Student: The target is a DUF3343 domain-containing protein from Clostridium intestinale, possibly just one domain of it.

Target sequence: MKIAYIVVFYSNSECLQLFKILKNKEFDISMIATPCTITAGCSRAIEFTENDLDKVIEEIKSNSIRIRNVYKRVINGKSLRYVLVKI

Starting minibinder: HNNSNKEIRAKIKPKGVTEKGLDRLDNELEKYADEDGEMPEILYVKKDGKEEIFLKFPAKDLSEKERKEVAKELSKAKSIDEIIDVIDERLN

Modelled complex:
Amino acid sequence: MKIAYIVVFYSNSECLQLFKILKNKEFDISMIATPCTITAGCSRAIEFTENDLDKVIEEIKSNSIRIRNVYKRVINGKSLRYVLVKI
Amino acid sequence: HNNSNKEIRAKIKPKGVTEKGLDRLDNELEKYADEDGEMPEILYVKKDGKEEIFLKFPAKDLSEKERKEVAKELSKAKSIDEIIDVIDERLN
């Protein structure tokens, strides 16, 4: 079972803003295409490790970054699950 | 990828969803993982006490009519157990 978290945004500019902040603070993050199960559009999202959830949420809040949602991604064998995270 | 029309997509409003239930659904769906790397996908959302599951999984051996019938049956399920029962009955 592999767990990660994904931040989804209303715009790519908000995604790039948070990405720069987190990268400058040396978070282990990746920019990915937002999964099609979550959205039909071609948008970008930020993937980060399970251990950084609280810290990333704090950065979002302290920098007043507007986000759409955060999802937990669970890979369990050959099945993929996304679960909406309450912030 | 050109096989997107050979999948089942369903929106389901179940009750009493647990993590163990979602794990069982994951295990059931992984049987239908595509050789092309298409994985079954579950989106679970709980908001204001309302639970929704969005499913997407390959079903290349079914006709379009059969896939639509299965999706309709899935949309009526009220629990994870009912979802699994529909999949077992229609795809096995």

Where is the site?

Tutor: Mainly along the target's strands and connecting loop from Tyr71 to Leu84, plus Thr37 and Ile38. The binder's second strand pairs with target Leu80, Tyr82 and Leu84, while its second helix faces target Arg81. All structures and outcomes here are computed, not measured. Each design is compared with the parent, the best binder so far.

Student: Binder Asp23, in that helix, forms a salt bridge with target Arg81. Does D23L make a stronger partner?

Tutor: No, a far weaker one is predicted, with no reliable pose. Leucine cannot pair with arginine's charge, which probably explains the loss.

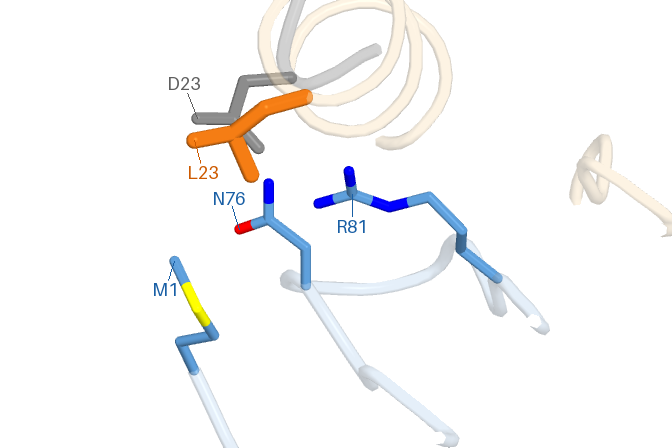
D23L near target Met1, Asn76 and Arg81, with the old side chain gray, the new orange and target residues blue. Only one of the repeated predictions is pictured each time, with dashes for its possible hydrogen bonds; the text goes by what most predictions agree on, which may be fewer bonds.

Student: Binder Ile42 makes backbone hydrogen bonds with target Leu80 and Tyr82 and rests against Arg81. True or false: I42L weakens binding.

Tutor: True, predicted binding drops sharply and the placement becomes uncertain. Isoleucine branches next to the backbone, which suits strands and may support this pairing.

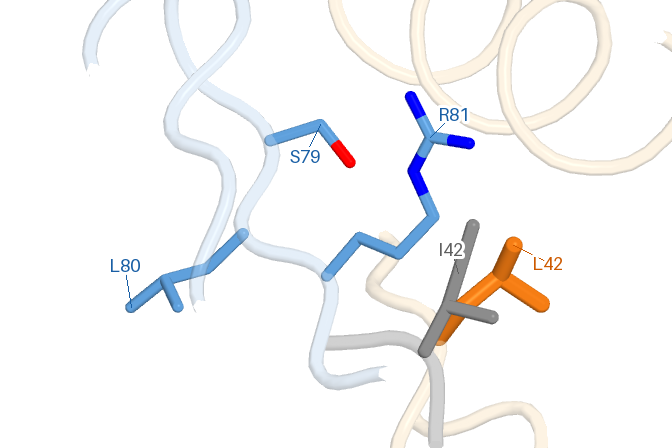
I42L beside target Ser79, Leu80 and Arg81.

Student: Binder Asp26 touches target Asn76, hydrogen-bonds to Ser79 and salt-bridges Arg81. Is D26Y/I42M, which also replaces that strand isoleucine, worth keeping?

Tutor: No, modelled binding declines steeply, without a trustworthy pose. Tyrosine may crowd a polar spot and methionine may loosen the strand, but their effects are inseparable.

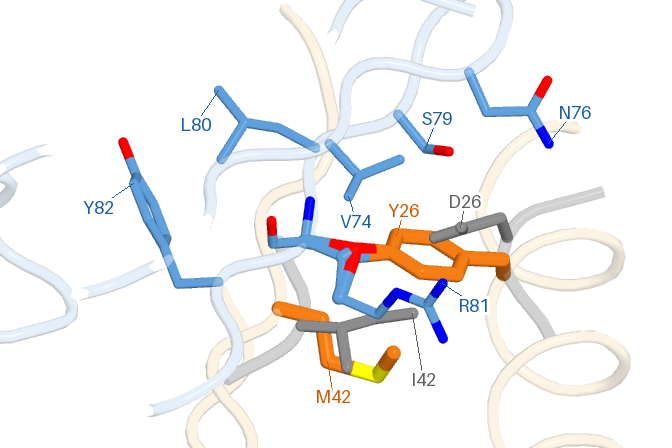
D26Y/I42M with target Asn76, Ser79, Leu80, Arg81 and Tyr82.

Student: Binder Asn27, in the helix, grazes target Asn76. Is N27D affinity-enhancing, reducing or neutral?

Tutor: Neutral, by prediction. Aspartate grazes it too, while binder Asp26 loses its packing against target Asn76 and Ser79. Position 27 seems peripheral.

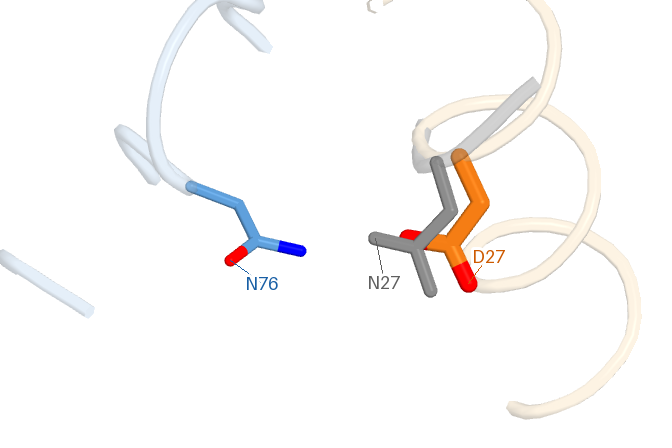
N27D beside target Asn76.

Student: Binder Lys11, in the first strand, has no lasting target contact. Should K11V bind worse than the parent?

Tutor: No, about the same is expected. Valine also stays clear of the target.

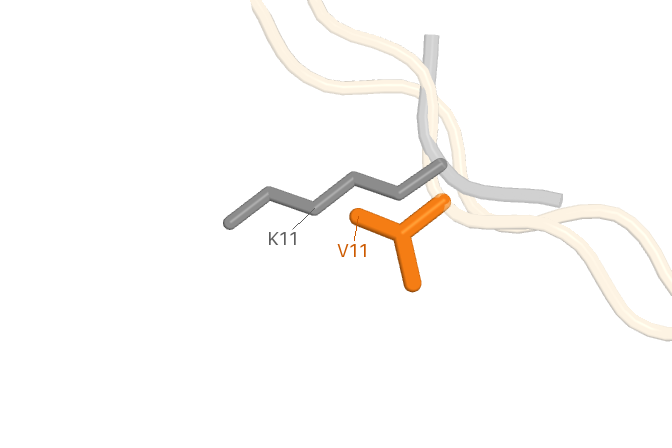
K11V, with no target residue close enough to draw.

Student: Does D26T, replacing the aspartate that engages target Ser79 and Arg81, make a stronger partner?

Tutor: No, an equivalent one is predicted. Threonine hydrogen-bonds to target Arg81 and keeps a hydrogen bond with Ser79, now involving backbone. A small polar side chain apparently suffices without the charge.

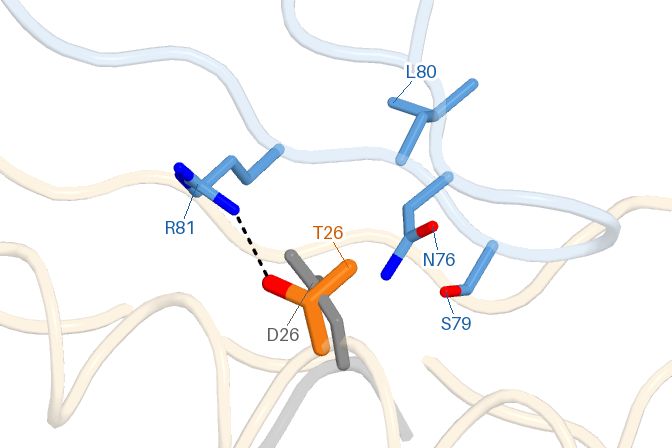
D26T among target Asn76, Ser79, Leu80 and Arg81.

Student: Binder Pro40, early in the pairing strand, shares a backbone hydrogen bond with target Leu80. True or false: P40L weakens binding.

Tutor: False, predicted binding holds. Leucine has the backbone NH that proline lacks, and it both hydrogen-bonds and nestles against target Lys78, yet these additions bring no clear gain.

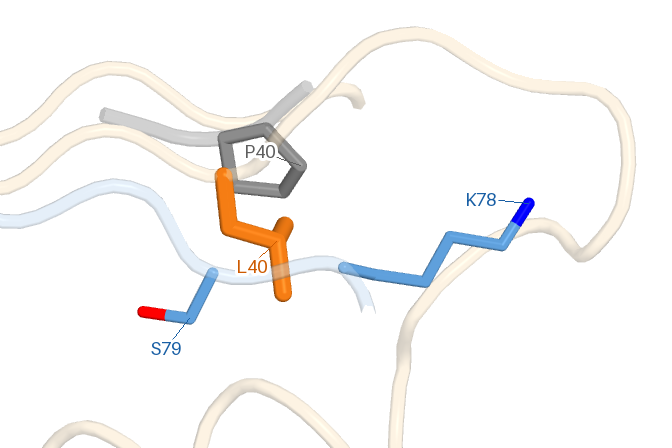
P40L beside target Lys78 and Ser79.

Student: Binder Glu30 in the helix and Ala33 in the following loop both lean on target Lys78. Is E30M/A33M worth keeping?

Tutor: No, computed binding falls heavily, and no dependable pose emerges. Losing an acid near lysine or crowding the alanine's space could each be responsible.

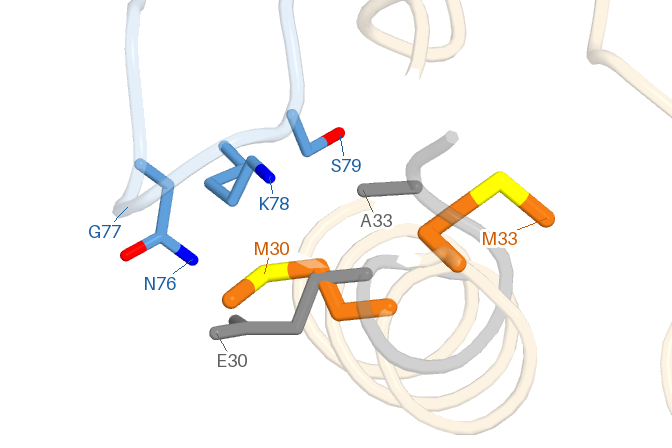
E30M/A33M near target Asn76, Gly77, Lys78 and Ser79.

Student: How would you categorise D26K/E30L, replacing the acids that meet target Arg81 and Lys78?

Tutor: Strongly affinity-reducing in the prediction, with the pose unresolved. Removing two acids and adding a lysine plausibly makes the helix repel this basic patch, though neither swap is isolated.

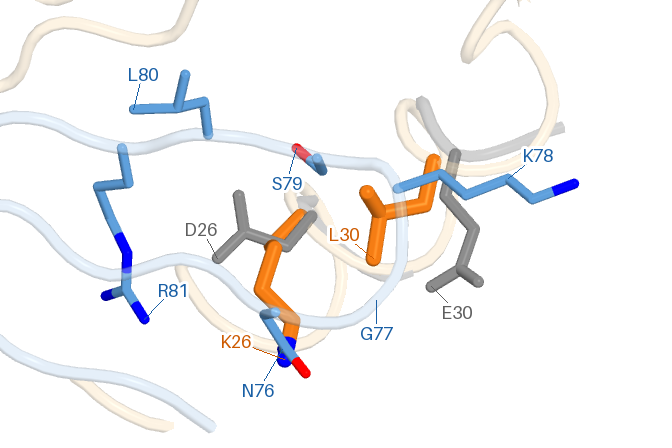
D26K/E30L facing target Asn76, Lys78, Ser79 and Arg81.

Student: Should N27T, at the asparagine that brushes target Asn76, bind worse?

Tutor: No, it is predicted to match the parent. Threonine makes no persistent contact, so that light touch seems dispensable.

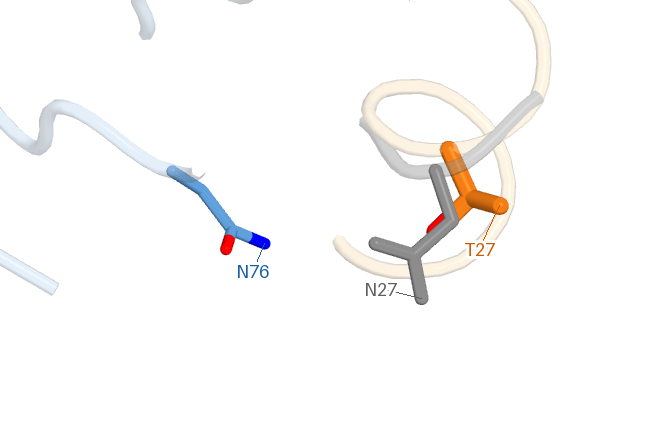
N27T near target Asn76.

Student: Binder Leu29, in the helix, only skims target Ser79. Does L29F make a stronger partner?

Tutor: No, a weaker one is predicted. Phenylalanine has no stable target contact, and binder Asp26 loses target Ser79 while binder Tyr44 loses Val83. The ring may nudge the helix, outweighing gains such as a salt bridge from binder Glu19 to target Arg81.

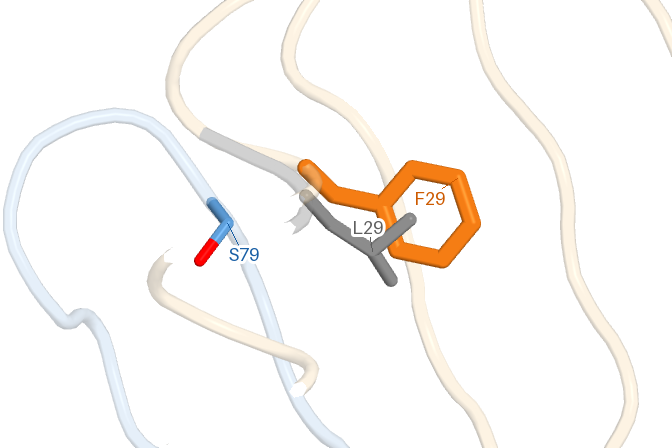
L29F near target Ser79.

Student: Binder Pro40 pairs with target Leu80, and Val45, further along the strand, sits against target Leu84. True or false: P40A/V45E weakens binding.

Tutor: False, predicted binding improves, making this the parent. Ala40 adds a backbone bond to target Lys78. Glu45 keeps the Leu84 contact and both touches and hydrogen-bonds to target Tyr71. Elsewhere, binder Glu19 reaches target Arg81, Lys47 meets Leu84 and Phe54 meets Thr37. The strand may be better anchored at both ends, but neither swap earns the credit alone.

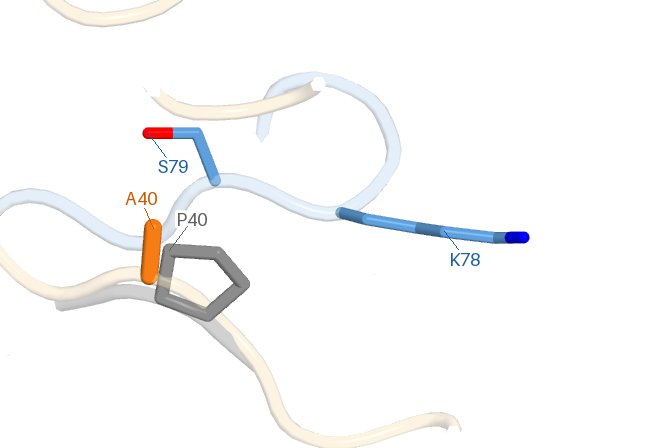
P40A beside target Lys78 and Ser79.

Student: Binder Ala59 sits in a loop without regular target contact. Is A59K worth keeping?

Tutor: Yes, modelled binding improves, and it joins the parent. Lysine makes no regular contact either, so the contacts leave this unexplained.

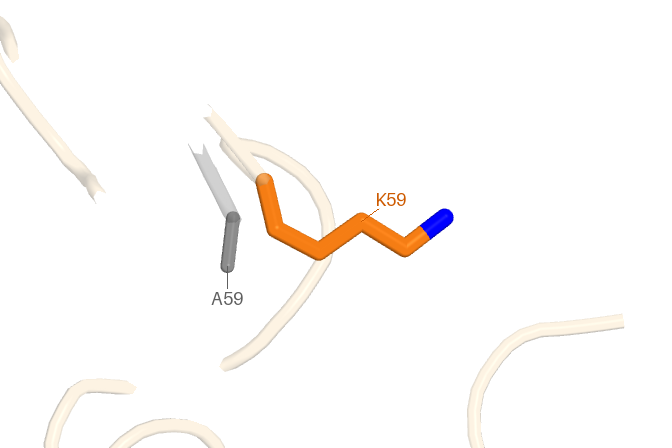
A59K, with no target residue within drawing range.

Student: Binder Glu30 now hydrogen-bonds to target Lys78's backbone. Binder Tyr44 pairs with target Tyr82 and Leu84 and covers Val83. How would you categorise E30D/Y44K?

Tutor: Predicted to be strongly affinity-reducing, with no convincing pose. Aspartate may fall short, or lysine may cover the valine poorly while adding charge near a basic surface.

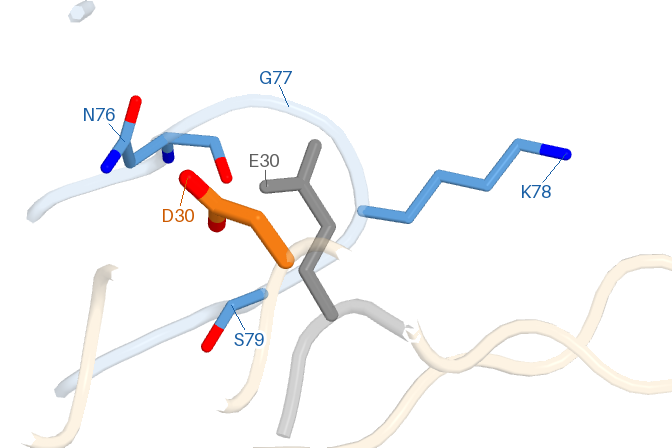
E30D near target Asn76, Gly77, Lys78 and Ser79.

Student: Binder Glu38, in the loop before the pairing strand, holds no steady target contact. Should E38P bind worse?

Tutor: No, it is expected to bind better, and becomes the parent. Proline only brushes target Lys78, but neighbouring binder Gly37 gains a backbone hydrogen bond to that lysine. Proline may stiffen the loop into a suitable shape.

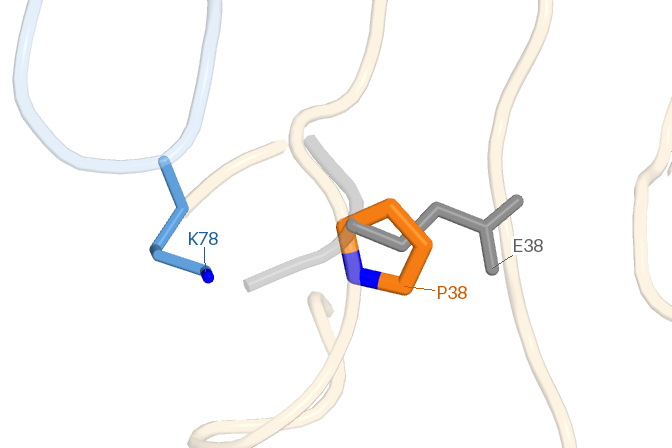
E38P beside target Lys78.

Student: Binder Glu45 hydrogen-bonds to target Tyr71 and lies against it and Leu84. Does E45W make a stronger partner?

Tutor: No, a weaker one is predicted. Tryptophan keeps only Leu84, as valine did, suggesting that reaching the tyrosine matters more than bulk.

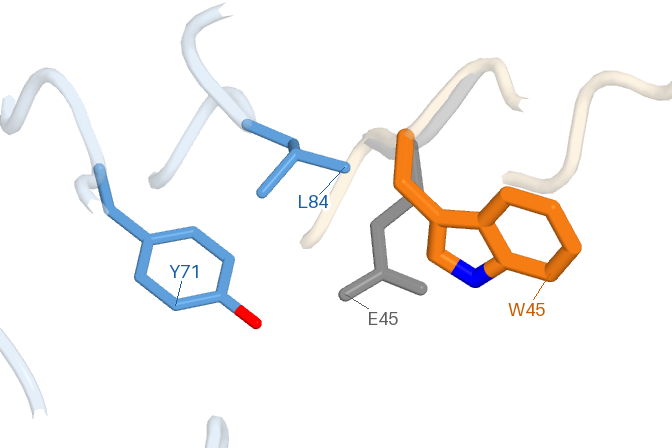
E45W with target Tyr71 and Leu84.

Student: In the helix, binder Glu19 now salt-bridges target Lys72 and Arg81, while Asp23 bridges Arg81. True or false: E19D/D23E weakens binding.

Tutor: True, and greatly, in a prediction with no settled pose. Both charges remain, so side-chain length probably matters at one position or both.

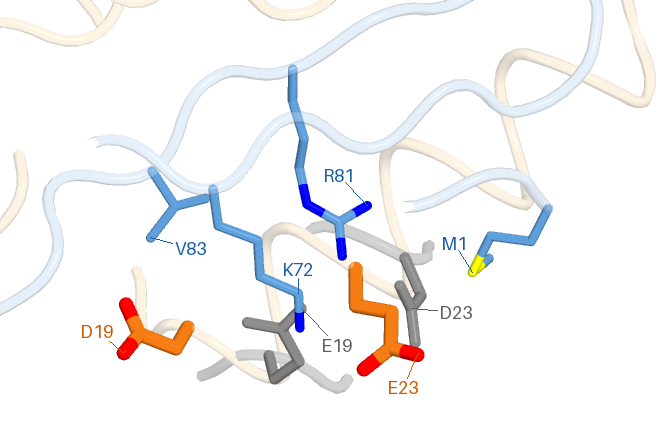
E19D/D23E near target Lys72, Arg81 and Val83.

Student: Is E19Y, replacing just the glutamate that bridges target Lys72 and Arg81, worth keeping?

Tutor: No, predicted binding is far poorer and the pose unreliable. A neutral ring cannot make those salt bridges, and may also crowd the site.

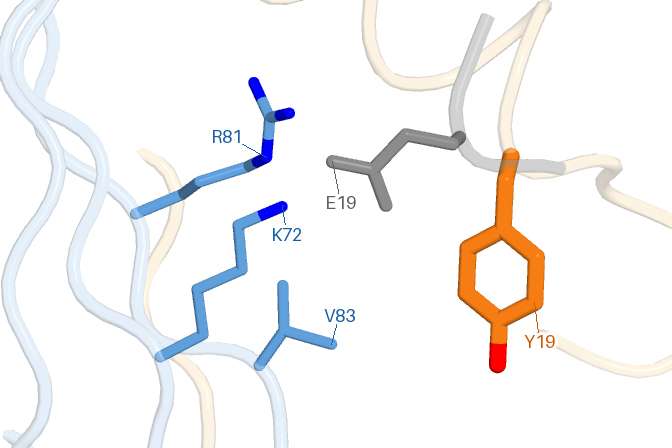
E19Y near target Lys72, Arg81 and Val83.

Student: Binder Leu43, mid-strand, nestles among target Thr37, Ile38, Tyr71 and Tyr82. How would you categorise L43A?

Tutor: Strongly affinity-reducing, as modelled. Alanine scarcely reaches target Thr37 and Tyr82, and the binder shifts, losing links to target Lys72, Asn76 and Lys78. Leucine probably anchors the pose by filling this largely hydrophobic patch.

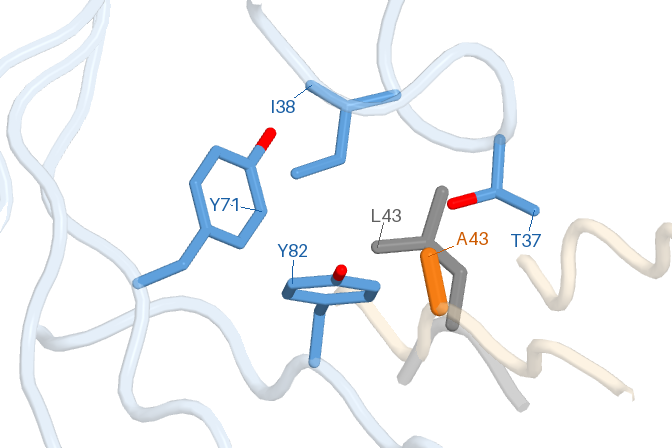
L43A among target Thr37, Ile38, Tyr71 and Tyr82.

Student: Which design is best overall?

Tutor: The one carrying E38P/P40A/V45E/A59K. It is predicted to bind far better than the start, with a confidently modelled interface.

Final sequence: HNNSNKEIRAKIKPKGVTEKGLDRLDNELEKYADEDGPMAEILYEKKDGKEEIFLKFPKKDLSEKERKEVAKELSKAKSIDEIIDVIDERLN

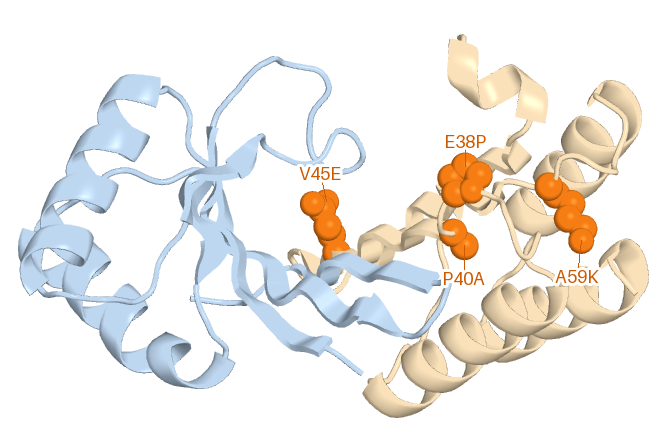
The final complex, with the target pale blue, the binder pale orange and side chains that differ from the start as orange spheres.

Student: What does this target want from a binder?

Tutor: The predictions favor a strand whose positions 40, 42 and 44 pair with the target's backbone from Lys78 to Leu84. They favor isoleucine at 42, a substantial hydrophobic residue such as leucine at 43, and glutamate at 45 reaching target Tyr71. Pro38 and Lys59 appear to help indirectly, while Ala40 and Tyr44 belong to the best design without their contributions being isolated.

On the helix, they favor Glu19 and Asp23 facing the basic patch of target Lys72 and Arg81, with a small polar residue at 26. Positions 11 and 27 seem tolerant. They disfavor removing the acids at 19 and 23 or exchanging their lengths, shrinking Leu43, and placing large rings at 29 or 45. Every design changing Glu30 also fares poorly, though always with another swap alongside.